# Mutating a minibinder against a short-chain dehydrogenase

The target is an NAD(P)-dependent dehydrogenase of the short-subunit alcohol dehydrogenase family, from Alphaproteobacteria.

Target sequence: MKTFEGRVAVVTGGSSGIGRATAIGLARQGAKVLITGRRRQTLDEAMREHANVDALIADVADPVDASRTIGEALGRWGRLDILVNNAGAGALLPLNAVSPEAMASILAVNVVGPSLLAREALPHLATTRGTIVNVSSTFGHKAGAGLSHYAASKAALEHLTRCWALELAP

Starting binder sequence: MSQAEVLIAFLARLLRASSEEKRAIRLEVERHPYEELDRLERAYLAALAGRRSGRASDAEVERARRPYEGGQIPLVAPL

Here is the predicted structure of the unmutated complex.
Amino acid sequence: MKTFEGRVAVVTGGSSGIGRATAIGLARQGAKVLITGRRRQTLDEAMREHANVDALIADVADPVDASRTIGEALGRWGRLDILVNNAGAGALLPLNAVSPEAMASILAVNVVGPSLLAREALPHLATTRGTIVNVSSTFGHKAGAGLSHYAASKAALEHLTRCWALELAP
Amino acid sequence: MSQAEVLIAFLARLLRASSEEKRAIRLEVERHPYEELDRLERAYLAALAGRRSGRASDAEVERARRPYEGGQIPLVAPL
Repeated sequence: MKTFEGRVAVVTGGSSGIGRATAIGLARQGAKVLITGRRRQTLDEAMREHANVDALIADVADPVDASRTIGEALGRWGRLDILVNNAGAGALLPLNAVSPEAMASILAVNVVGPSLLAREALPHLATTRGTIVNVSSTFGHKAGAGLSHYAASKAALEHLTRCWALELAP
Repeated sequence: MSQAEVLIAFLARLLRASSEEKRAIRLEVERHPYEELDRLERAYLAALAGRRSGRASDAEVERARRPYEGGQIPLVAPL
């Protein structure tokens, strides 16, 4: 049975981790899935798992790429039902090594990128009464030495998800 | 079930959910996923400590690691 037949998903960071597994699983259940990532090789590997998986090289921290990603899904399939914000920046940044640039980079990928993609996706998800998924971490709930800005970014993403759930409710 | 399988099953439920059901879901982040992942993390860290002391095998560490899956937690905002 094809549970997601006729549905369209975008999955950022979809060449690895839970994003890759989610993209392939949705595709096997009939969805058309656009995955994004930074490296062609890993995207191609994920695409070979199912014909319904297509790929786009994109940087979630780049506003132009956020617009291009949503536009590509719409151009290919004419709708968007599911946005999965799975791309994430790596975590280790001890306090004695922080810099404005390193801190900003973590927030750009983990907070700003999901927000820009959600904004771009919003009118289309509203039409389909779709869903935004934000992939957080146990460190959004708990602390870890050397992880302060990563953990803070995941806590922020978690809280944004709660705010959006209230704001976007039908 | 893997985290991805849990997420996909949840998304399938949302396809059939009424506006009222979606509203109820949106107002609550399930404490169970955090508590379960905290438990799984503790089990994984205990297995790692056991391996360092010679009390746990590589197989036991992998058995503890697999359900934890790095502590990723998908959260949803249905429209």

All structures and outcomes here are computed, so every statement about binding is a prediction from a modeled interface, not a measurement.

## Round 1: Leu7Lys + Ile8Met

In the binder's first helix, Leu7 rests against target Thr22 and Val133, and Ile8 against target Phe4, Thr22, Gly25 and Leu26.

The result is a large predicted loss, and the starting design remains the running best. The variant cannot be placed reliably on the target. Burying a charged lysine in this mostly nonpolar patch is probably costly, though the methionine may contribute.

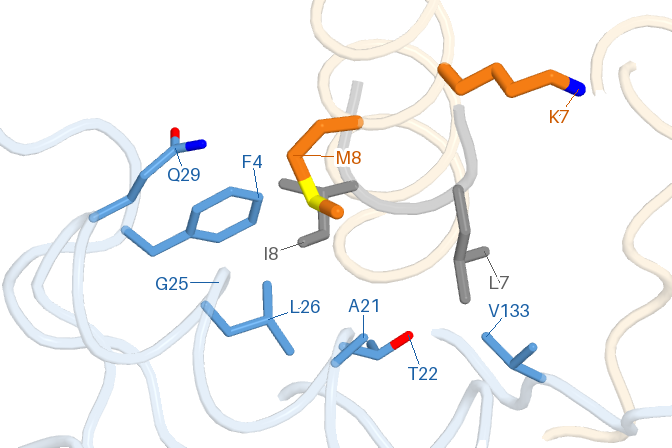
Leu7Lys and Ile8Met, overlaid on the earlier pose near target Phe4, Thr22, Leu26 and Val133, with old side chains gray, new ones orange and target residues blue. Only one of the repeated predictions is pictured each time, with dashes for its possible hydrogen bonds; only those that persist from model to model count as bonds in the text.

## Round 2: Leu15Arg + Arg26Asn + Leu79Gly

Binder Leu15 touches target Thr3, Phe4 and Arg7, while Arg26 in the second helix has no lasting partner. The binder's terminal Leu79 nestles among target Leu125, Ala126, Arg129, Gly130, Ile132 and Leu168.

A large predicted loss follows. No dependable binding position emerges. Glycine has no side chain to fill the Leu79 pocket, a plausible cause that cannot be separated from the other mutations.

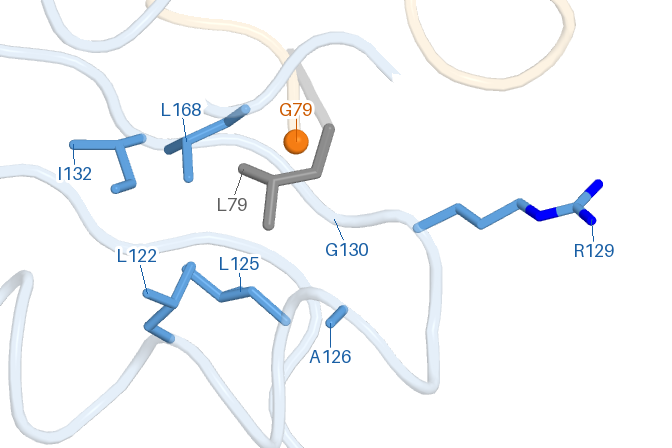
Leu79Gly with target Leu125, Ala126, Ile132 and Leu168.

## Round 3: Ala17Gly + Ala43Arg

Binder Ala17 lies in the loop after the first helix, and Ala43 in the second helix. Neither holds a consistent contact with the target.

The pair brings a large predicted gain and becomes the running best. Gly17 only grazes target Arg129, and Arg43 finds no regular partner. Elsewhere, binder Glu30 gains a salt bridge and Tyr34 a hydrogen bond to target Arg162, and binder Leu37 reaches target His141, while a few other contacts fade. The second helix may settle differently, but the mutated residues' own contacts do not explain the gain.

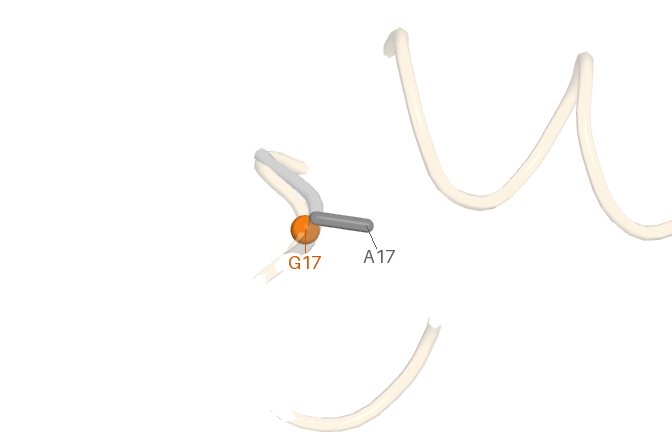
Ala17Gly, with no target residue near enough to draw.

## Round 4: Glu30Asn + Leu37Ala + Leu75Phe

Binder Glu30 pairs with target Arg162, and Leu37 covers target Thr138, His141 and Lys142. Leu75, in the binder's strand, lies against target Glu158 and Thr161 and bonds backbone to backbone with target Asn134.

This variant suffers a large predicted loss. Phe75 keeps the leucine's contacts and adds target Ser136, but Asn30 gives up the salt bridge and Ala37 hardly reaches its neighbors. The weakened grip of the second helix is a likely cause.

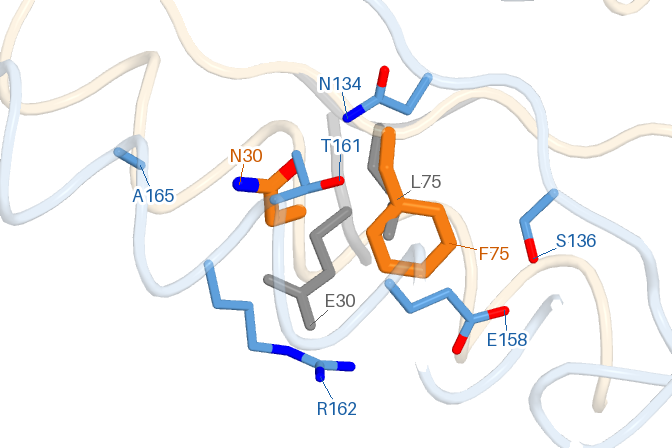
Leu75Phe and Glu30Asn with target Asn134, Glu158, Thr161 and Arg162.

## Round 5: Ala77Lys + Pro78Glu + Leu79Pro

At the end of the binder's strand, Ala77 sits against target Trp164 and Ala165, and Pro78 skims the surface. Ala77 and Leu79 make backbone hydrogen bonds to target Ile132 and Gly130, respectively, and Leu79 fills its pocket.

The outcome is a large predicted loss, with no trustworthy placement of the binder. Proline cannot donate a backbone hydrogen bond and would fill the pocket poorly, while lysine may crowd the alanine's site. Either could unseat the strand.

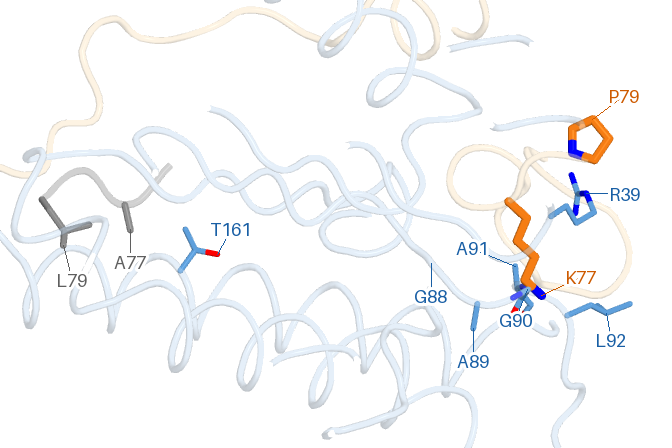
Leu79Pro and Ala77Lys, overlaid on the earlier pose, with target Arg39, Gly88 to Leu92, and Thr161.

## Round 6: Pro33Asn + Leu37Val + Gly71Tyr

In the binder's second helix, Pro33 has no regular target partner, and Leu37 touches target Thr138, His141 and Lys142. Gly71, just before the binder's strand, hydrogen-bonds to target Thr138 through its backbone.

A large predicted gain makes this the running best. Val37 retains His141 and Lys142, Tyr71 keeps the backbone pairing, and Asn33 stays unengaged. Binder Gln3 picks up target Ile18, and binder Leu15 adds target Ile82 and Gly130. The first helix may be better seated, but no single mutation can be credited.

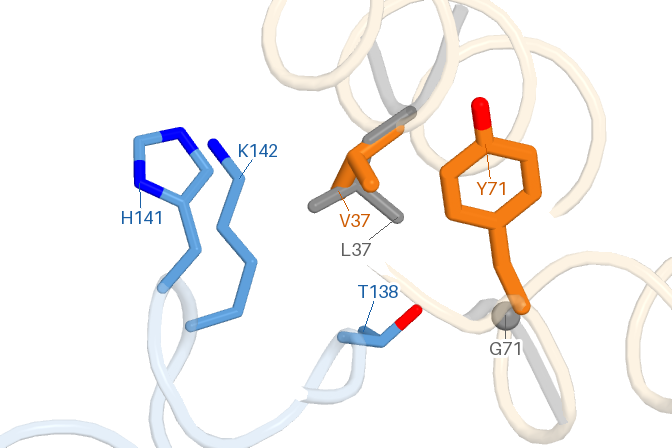
Leu37Val and Gly71Tyr with target Thr138, His141 and Lys142.

## Round 7: Glu69Leu + Pro74Tyr + Leu75Ile

Glu69, in the binder's third helix, leans on target Phe139. Along the binder's strand, Pro74 touches target Ile18, and Leu75 meets target Glu158 and Thr161.

Predicted binding is essentially unchanged, so the running best stands. Each replacement keeps the same partners, and Ile75 preserves the backbone bond to target Asn134. These sites seem to accept more than one shape.

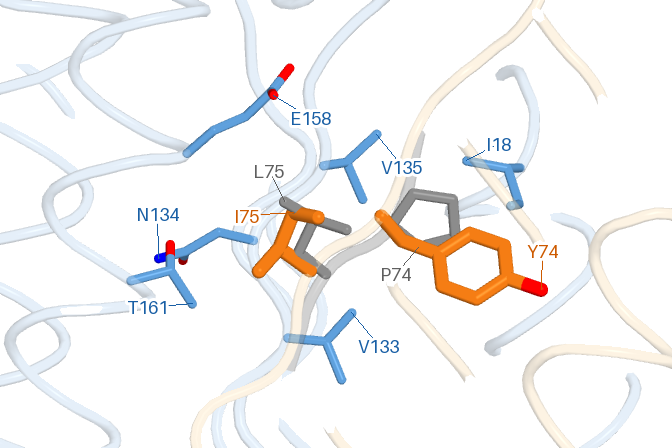
Leu75Ile and Pro74Tyr with target Ile18, Asn134, Glu158 and Thr161.

## Round 8: Lys22Leu + Glu69Tyr

Binder Lys22, in the second helix, hydrogen-bonds to the backbone of target Arg129, close to that residue's positive charge. Binder Glu69 lies against target Phe139.

The prediction holds level, and neither mutation is kept. Tyr69 still meets Phe139, while Leu22 only brushes Arg129. Relief from charge repulsion may offset the lost hydrogen bond.

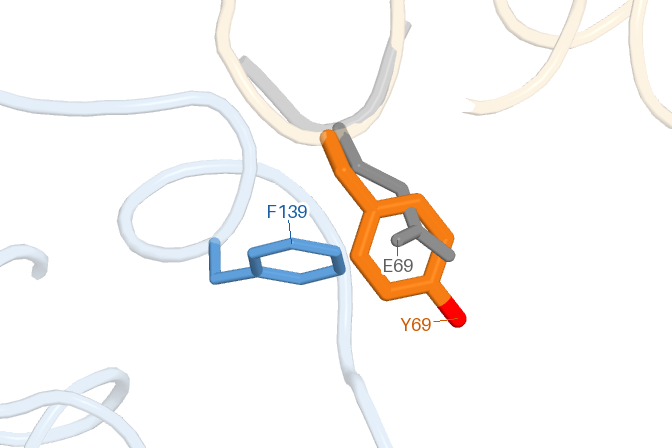
Glu69Tyr beside target Phe139.

## Round 9: Ala4Gly + Leu11Gln + Ala12Pro

Along the binder's first helix, Ala4 touches target Ala21, Leu11 sits among target Phe4, Ile82 and Thr131, and Ala12 meets target Phe4.

These give a plain predicted loss. Gly4 makes only glancing contact, Gln11 loses Thr131, and Pro12 touches target Thr3 and Phe4. Glycine and proline both tend to destabilize helices, and glutamine brings a polar group to a greasy site, so all three may contribute.

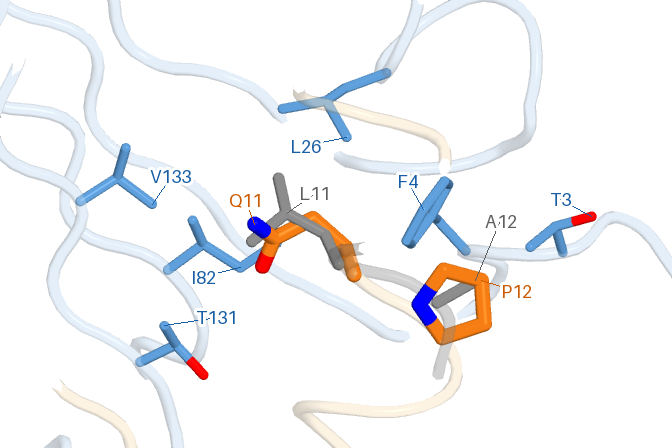
Leu11Gln and Ala12Pro with target Thr3, Phe4, Ile82 and Thr131.

## Round 10: Leu15Lys + Leu79Met

Binder Leu15 now contacts target Phe4, Arg7, Ile82 and Gly130. Binder Leu79 occupies the pocket around target Leu125 and Leu168.

Neither a gain nor a loss is predicted, and the running best stays. Lys15 hydrogen-bonds to the backbone of target Thr3, perhaps compensating for its closeness to the positive Arg7. Met79 trades target Ile132 for Leu122 and keeps the backbone bonds, suggesting that a flexible hydrophobic chain also suits the pocket.

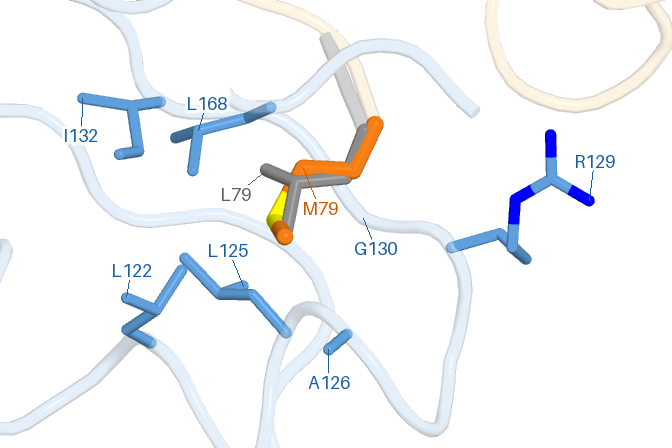
Leu79Met with target Leu122, Leu125, Ile132 and Leu168.

## Round 11: Glu41Gln + Tyr68Met

Binder Glu41, in the second helix, forms a salt bridge with target Lys142. Tyr68, in the binder's third helix, rests on target Thr138 and Lys142, and its backbone bonds to Thr138.

The variant ties with the running best in predicted binding and is set aside. Gln41 hydrogen-bonds to Lys142, and Met68 keeps only the backbone bond. A neutral polar partner may be enough for Lys142 here, and the tyrosine ring appears dispensable.

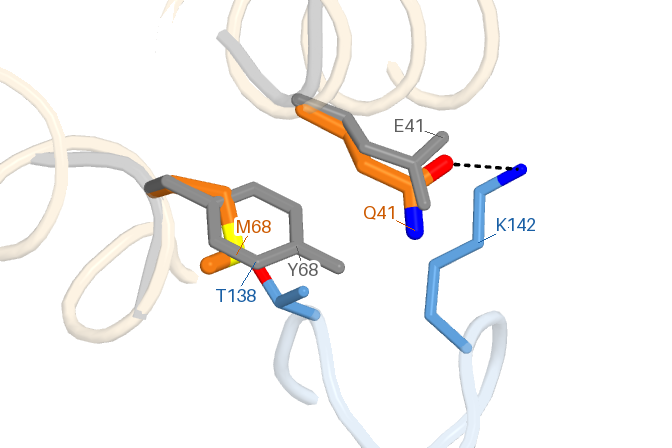
Tyr68Met and Glu41Gln with target Thr138 and Lys142.

## Round 12: Leu11Arg + Lys22Arg + Glu41Leu

Binder Leu11 lies among target Phe4, Ile82 and Thr131. Binder Lys22 bonds to the backbone of target Arg129, and binder Glu41 pairs with target Lys142.

Together the mutations produce a large predicted loss. Arg11 sits against target Phe4, Ile82 and Val133, Arg22 adds a bond to the backbone of target Gly130, and Leu41 almost loses touch with Lys142. A charge in the nonpolar site at binder position 11 is a likely problem, consistent with round 9, and the missing salt bridge may add to it.

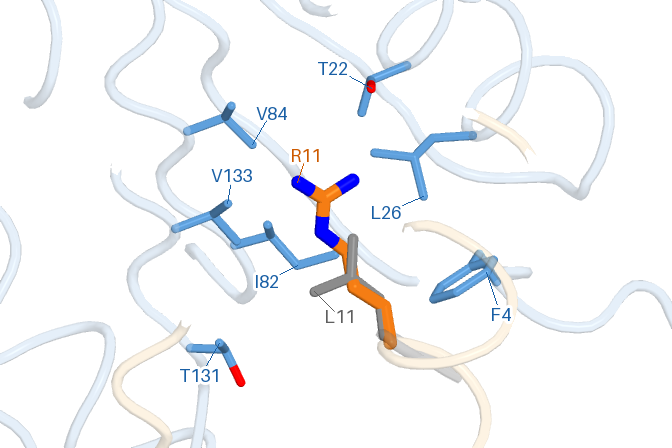
Leu11Arg with target Phe4, Ile82, Thr131 and Val133.

## Round 13: Gln3Arg + Val76Ile

Gln3, near the binder's N-terminus, touches target Ile18. Val76, in the binder's strand, rests on target Thr131.

Predicted binding hardly moves, and the pair is not adopted. Arg3 drifts to the edge of Ile18, while Ile76 keeps Thr131 and adds target Val133. Isoleucine probably fits because, like valine, it is nonpolar and beta-branched, which suits a strand.

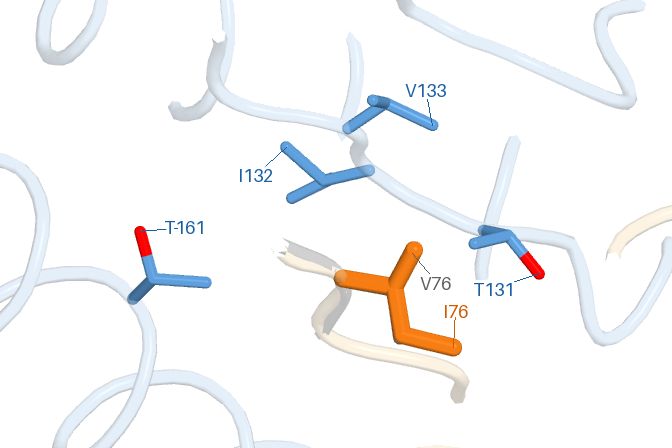
Val76Ile with target Thr131 and Val133.

## Round 14: Ala4Ser + Leu15Ile

In the binder's first helix, Ala4 faces target Ala21, and Leu15 meets target Phe4, Arg7, Ile82 and Gly130.

Again the prediction is flat, leaving the running best in place. Ser4 stays against Ala21, and Ile15 retains Phe4 and Arg7. Its lost contacts with Ile82 and Gly130 seem to matter little.

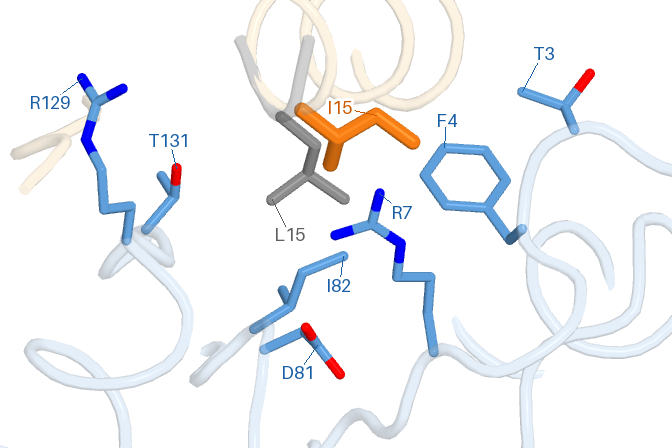
Leu15Ile with target Phe4, Arg7 and Ile82.

## Round 15: Gln72Pro + Val76Ile + Leu79Phe

At the start of the binder's strand, Gln72 touches target Ile18 and Val135 and bonds to the Ile18 backbone. Binder Val76 rests on target Thr131, and Leu79 fills the terminal pocket.

The combination is predicted to be neutral and goes no further. Pro72 keeps only its contact with Ile18, Ile76 again reaches target Val133, and Phe79 adds target Leu122. The pocket apparently has room for an aromatic ring.

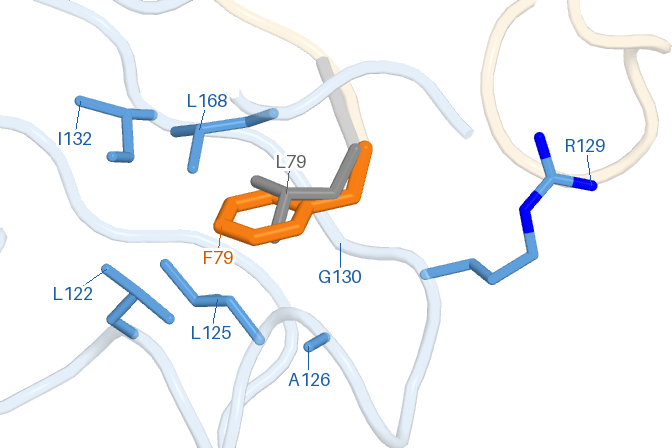
Leu79Phe with target Leu122, Leu125, Ile132 and Leu168.

## Round 16: Glu69Ile + Val76Lys

Binder Glu69 leans on target Phe139, and binder Val76 on target Thr131.

Here the model shows a large predicted loss. Ile69 maintains its contact, but Lys76 only skims target Thr131, Ile132, Thr161 and Ala165, and binder Leu11 also lets go of Thr131. Since variants with leucine or tyrosine at binder position 69 hold level, the lysine is the likelier cause, putting charge where a compact nonpolar group fits.

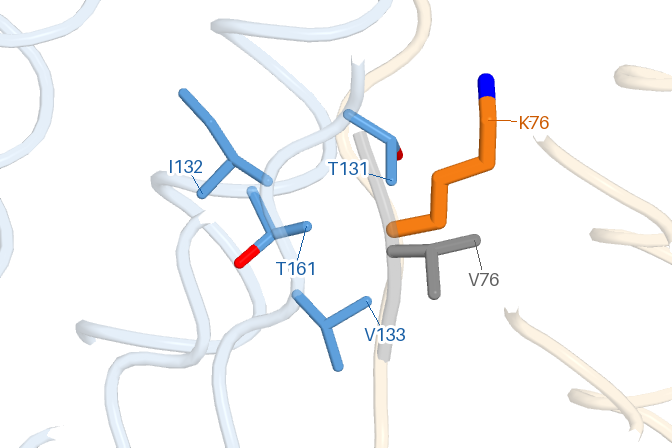
Val76Lys with target Thr131, Ile132, Val133 and Thr161.

## Round 17: Gln3Asp + Asp38Glu

Binder Gln3 touches target Ile18, and Asp38, in the binder's second helix, forms a salt bridge with target Lys142.

No appreciable change is predicted, and the running best is retained. Asp3 makes only faint contact, and Glu38 preserves the bridge. Either acid seems able to reach the flexible lysine.

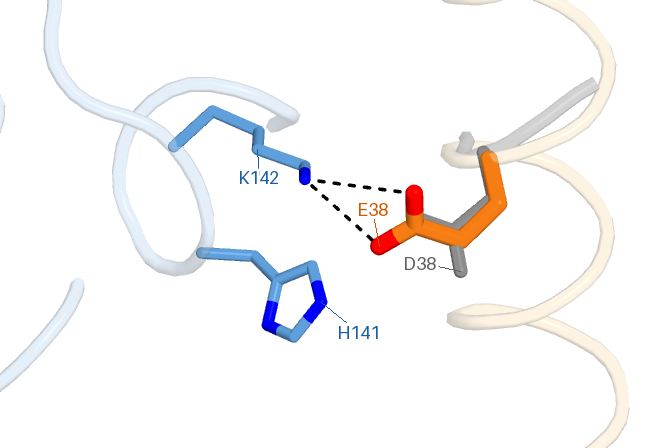
Asp38Glu with target His141 and Lys142.

## Round 18: Tyr34Leu + Tyr68Asp + Ala77Ile

Binder Tyr34 lies against target His141 and hydrogen-bonds to target Glu158 and Arg162. Binder Tyr68 engages target Thr138 and Lys142, and binder Ala77 sits against target Trp164 and Ala165.

The three yield a large predicted loss. Leu34 loses the hydrogen bonds and scarcely reaches His141, and Asp68 loses its backbone bond to Thr138. Ile77 adds target Ile132 and Thr161 to its side-chain contacts. The lost bonds probably matter, though crowding by isoleucine cannot be excluded.

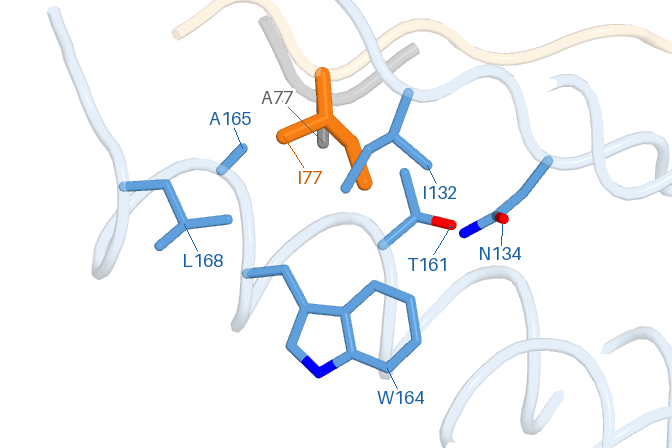
Ala77Ile with target Ile132, Thr161, Trp164 and Ala165.

## The best design

The overall best comes from round 6 and carries Ala17Gly + Pro33Asn + Leu37Val + Ala43Arg + Gly71Tyr. It shows a large predicted gain over the start, with a confidently modeled interface.

Final binder sequence: MSQAEVLIAFLARLLRGSSEEKRAIRLEVERHNYEEVDRLERRYLAALAGRRSGRASDAEVERARRPYEGYQIPLVAPL

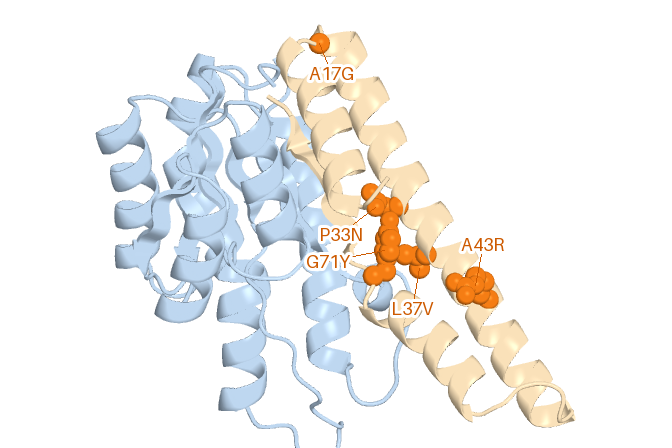
The whole final complex, with the target pale blue, the binder pale orange and side chains that differ from the start as orange spheres.

## What this target wants from a binder

The predictions favor a binder strand that pairs with the target backbone from Gly130 to Thr138. Its side chains fare best when nonpolar: leucine or isoleucine at 75, valine or isoleucine at 76, and alanine at 77. Binder position 79 suits a sizable hydrophobic residue such as leucine, methionine or phenylalanine.

The binder's first helix should present hydrophobic Leu7, Ile8 and Leu11 to the patch around target Phe4, Thr22 and Ile82. The second helix supplies polar partners: Glu30 for target Arg162, Tyr34 for target Glu158 and Arg162, and an acid at 38 with glutamate or glutamine at 41 for target Lys142. Valine or leucine at binder position 37 covers target His141. Binder positions 3, 15 and 69 look more permissive.

Since every variant combines mutations, the warnings are inferences. The predictions argue against positive charges at binder positions 7, 11 and 76, glycine or proline at 79 or within the first helix, and removing the binder's partners for target Arg162.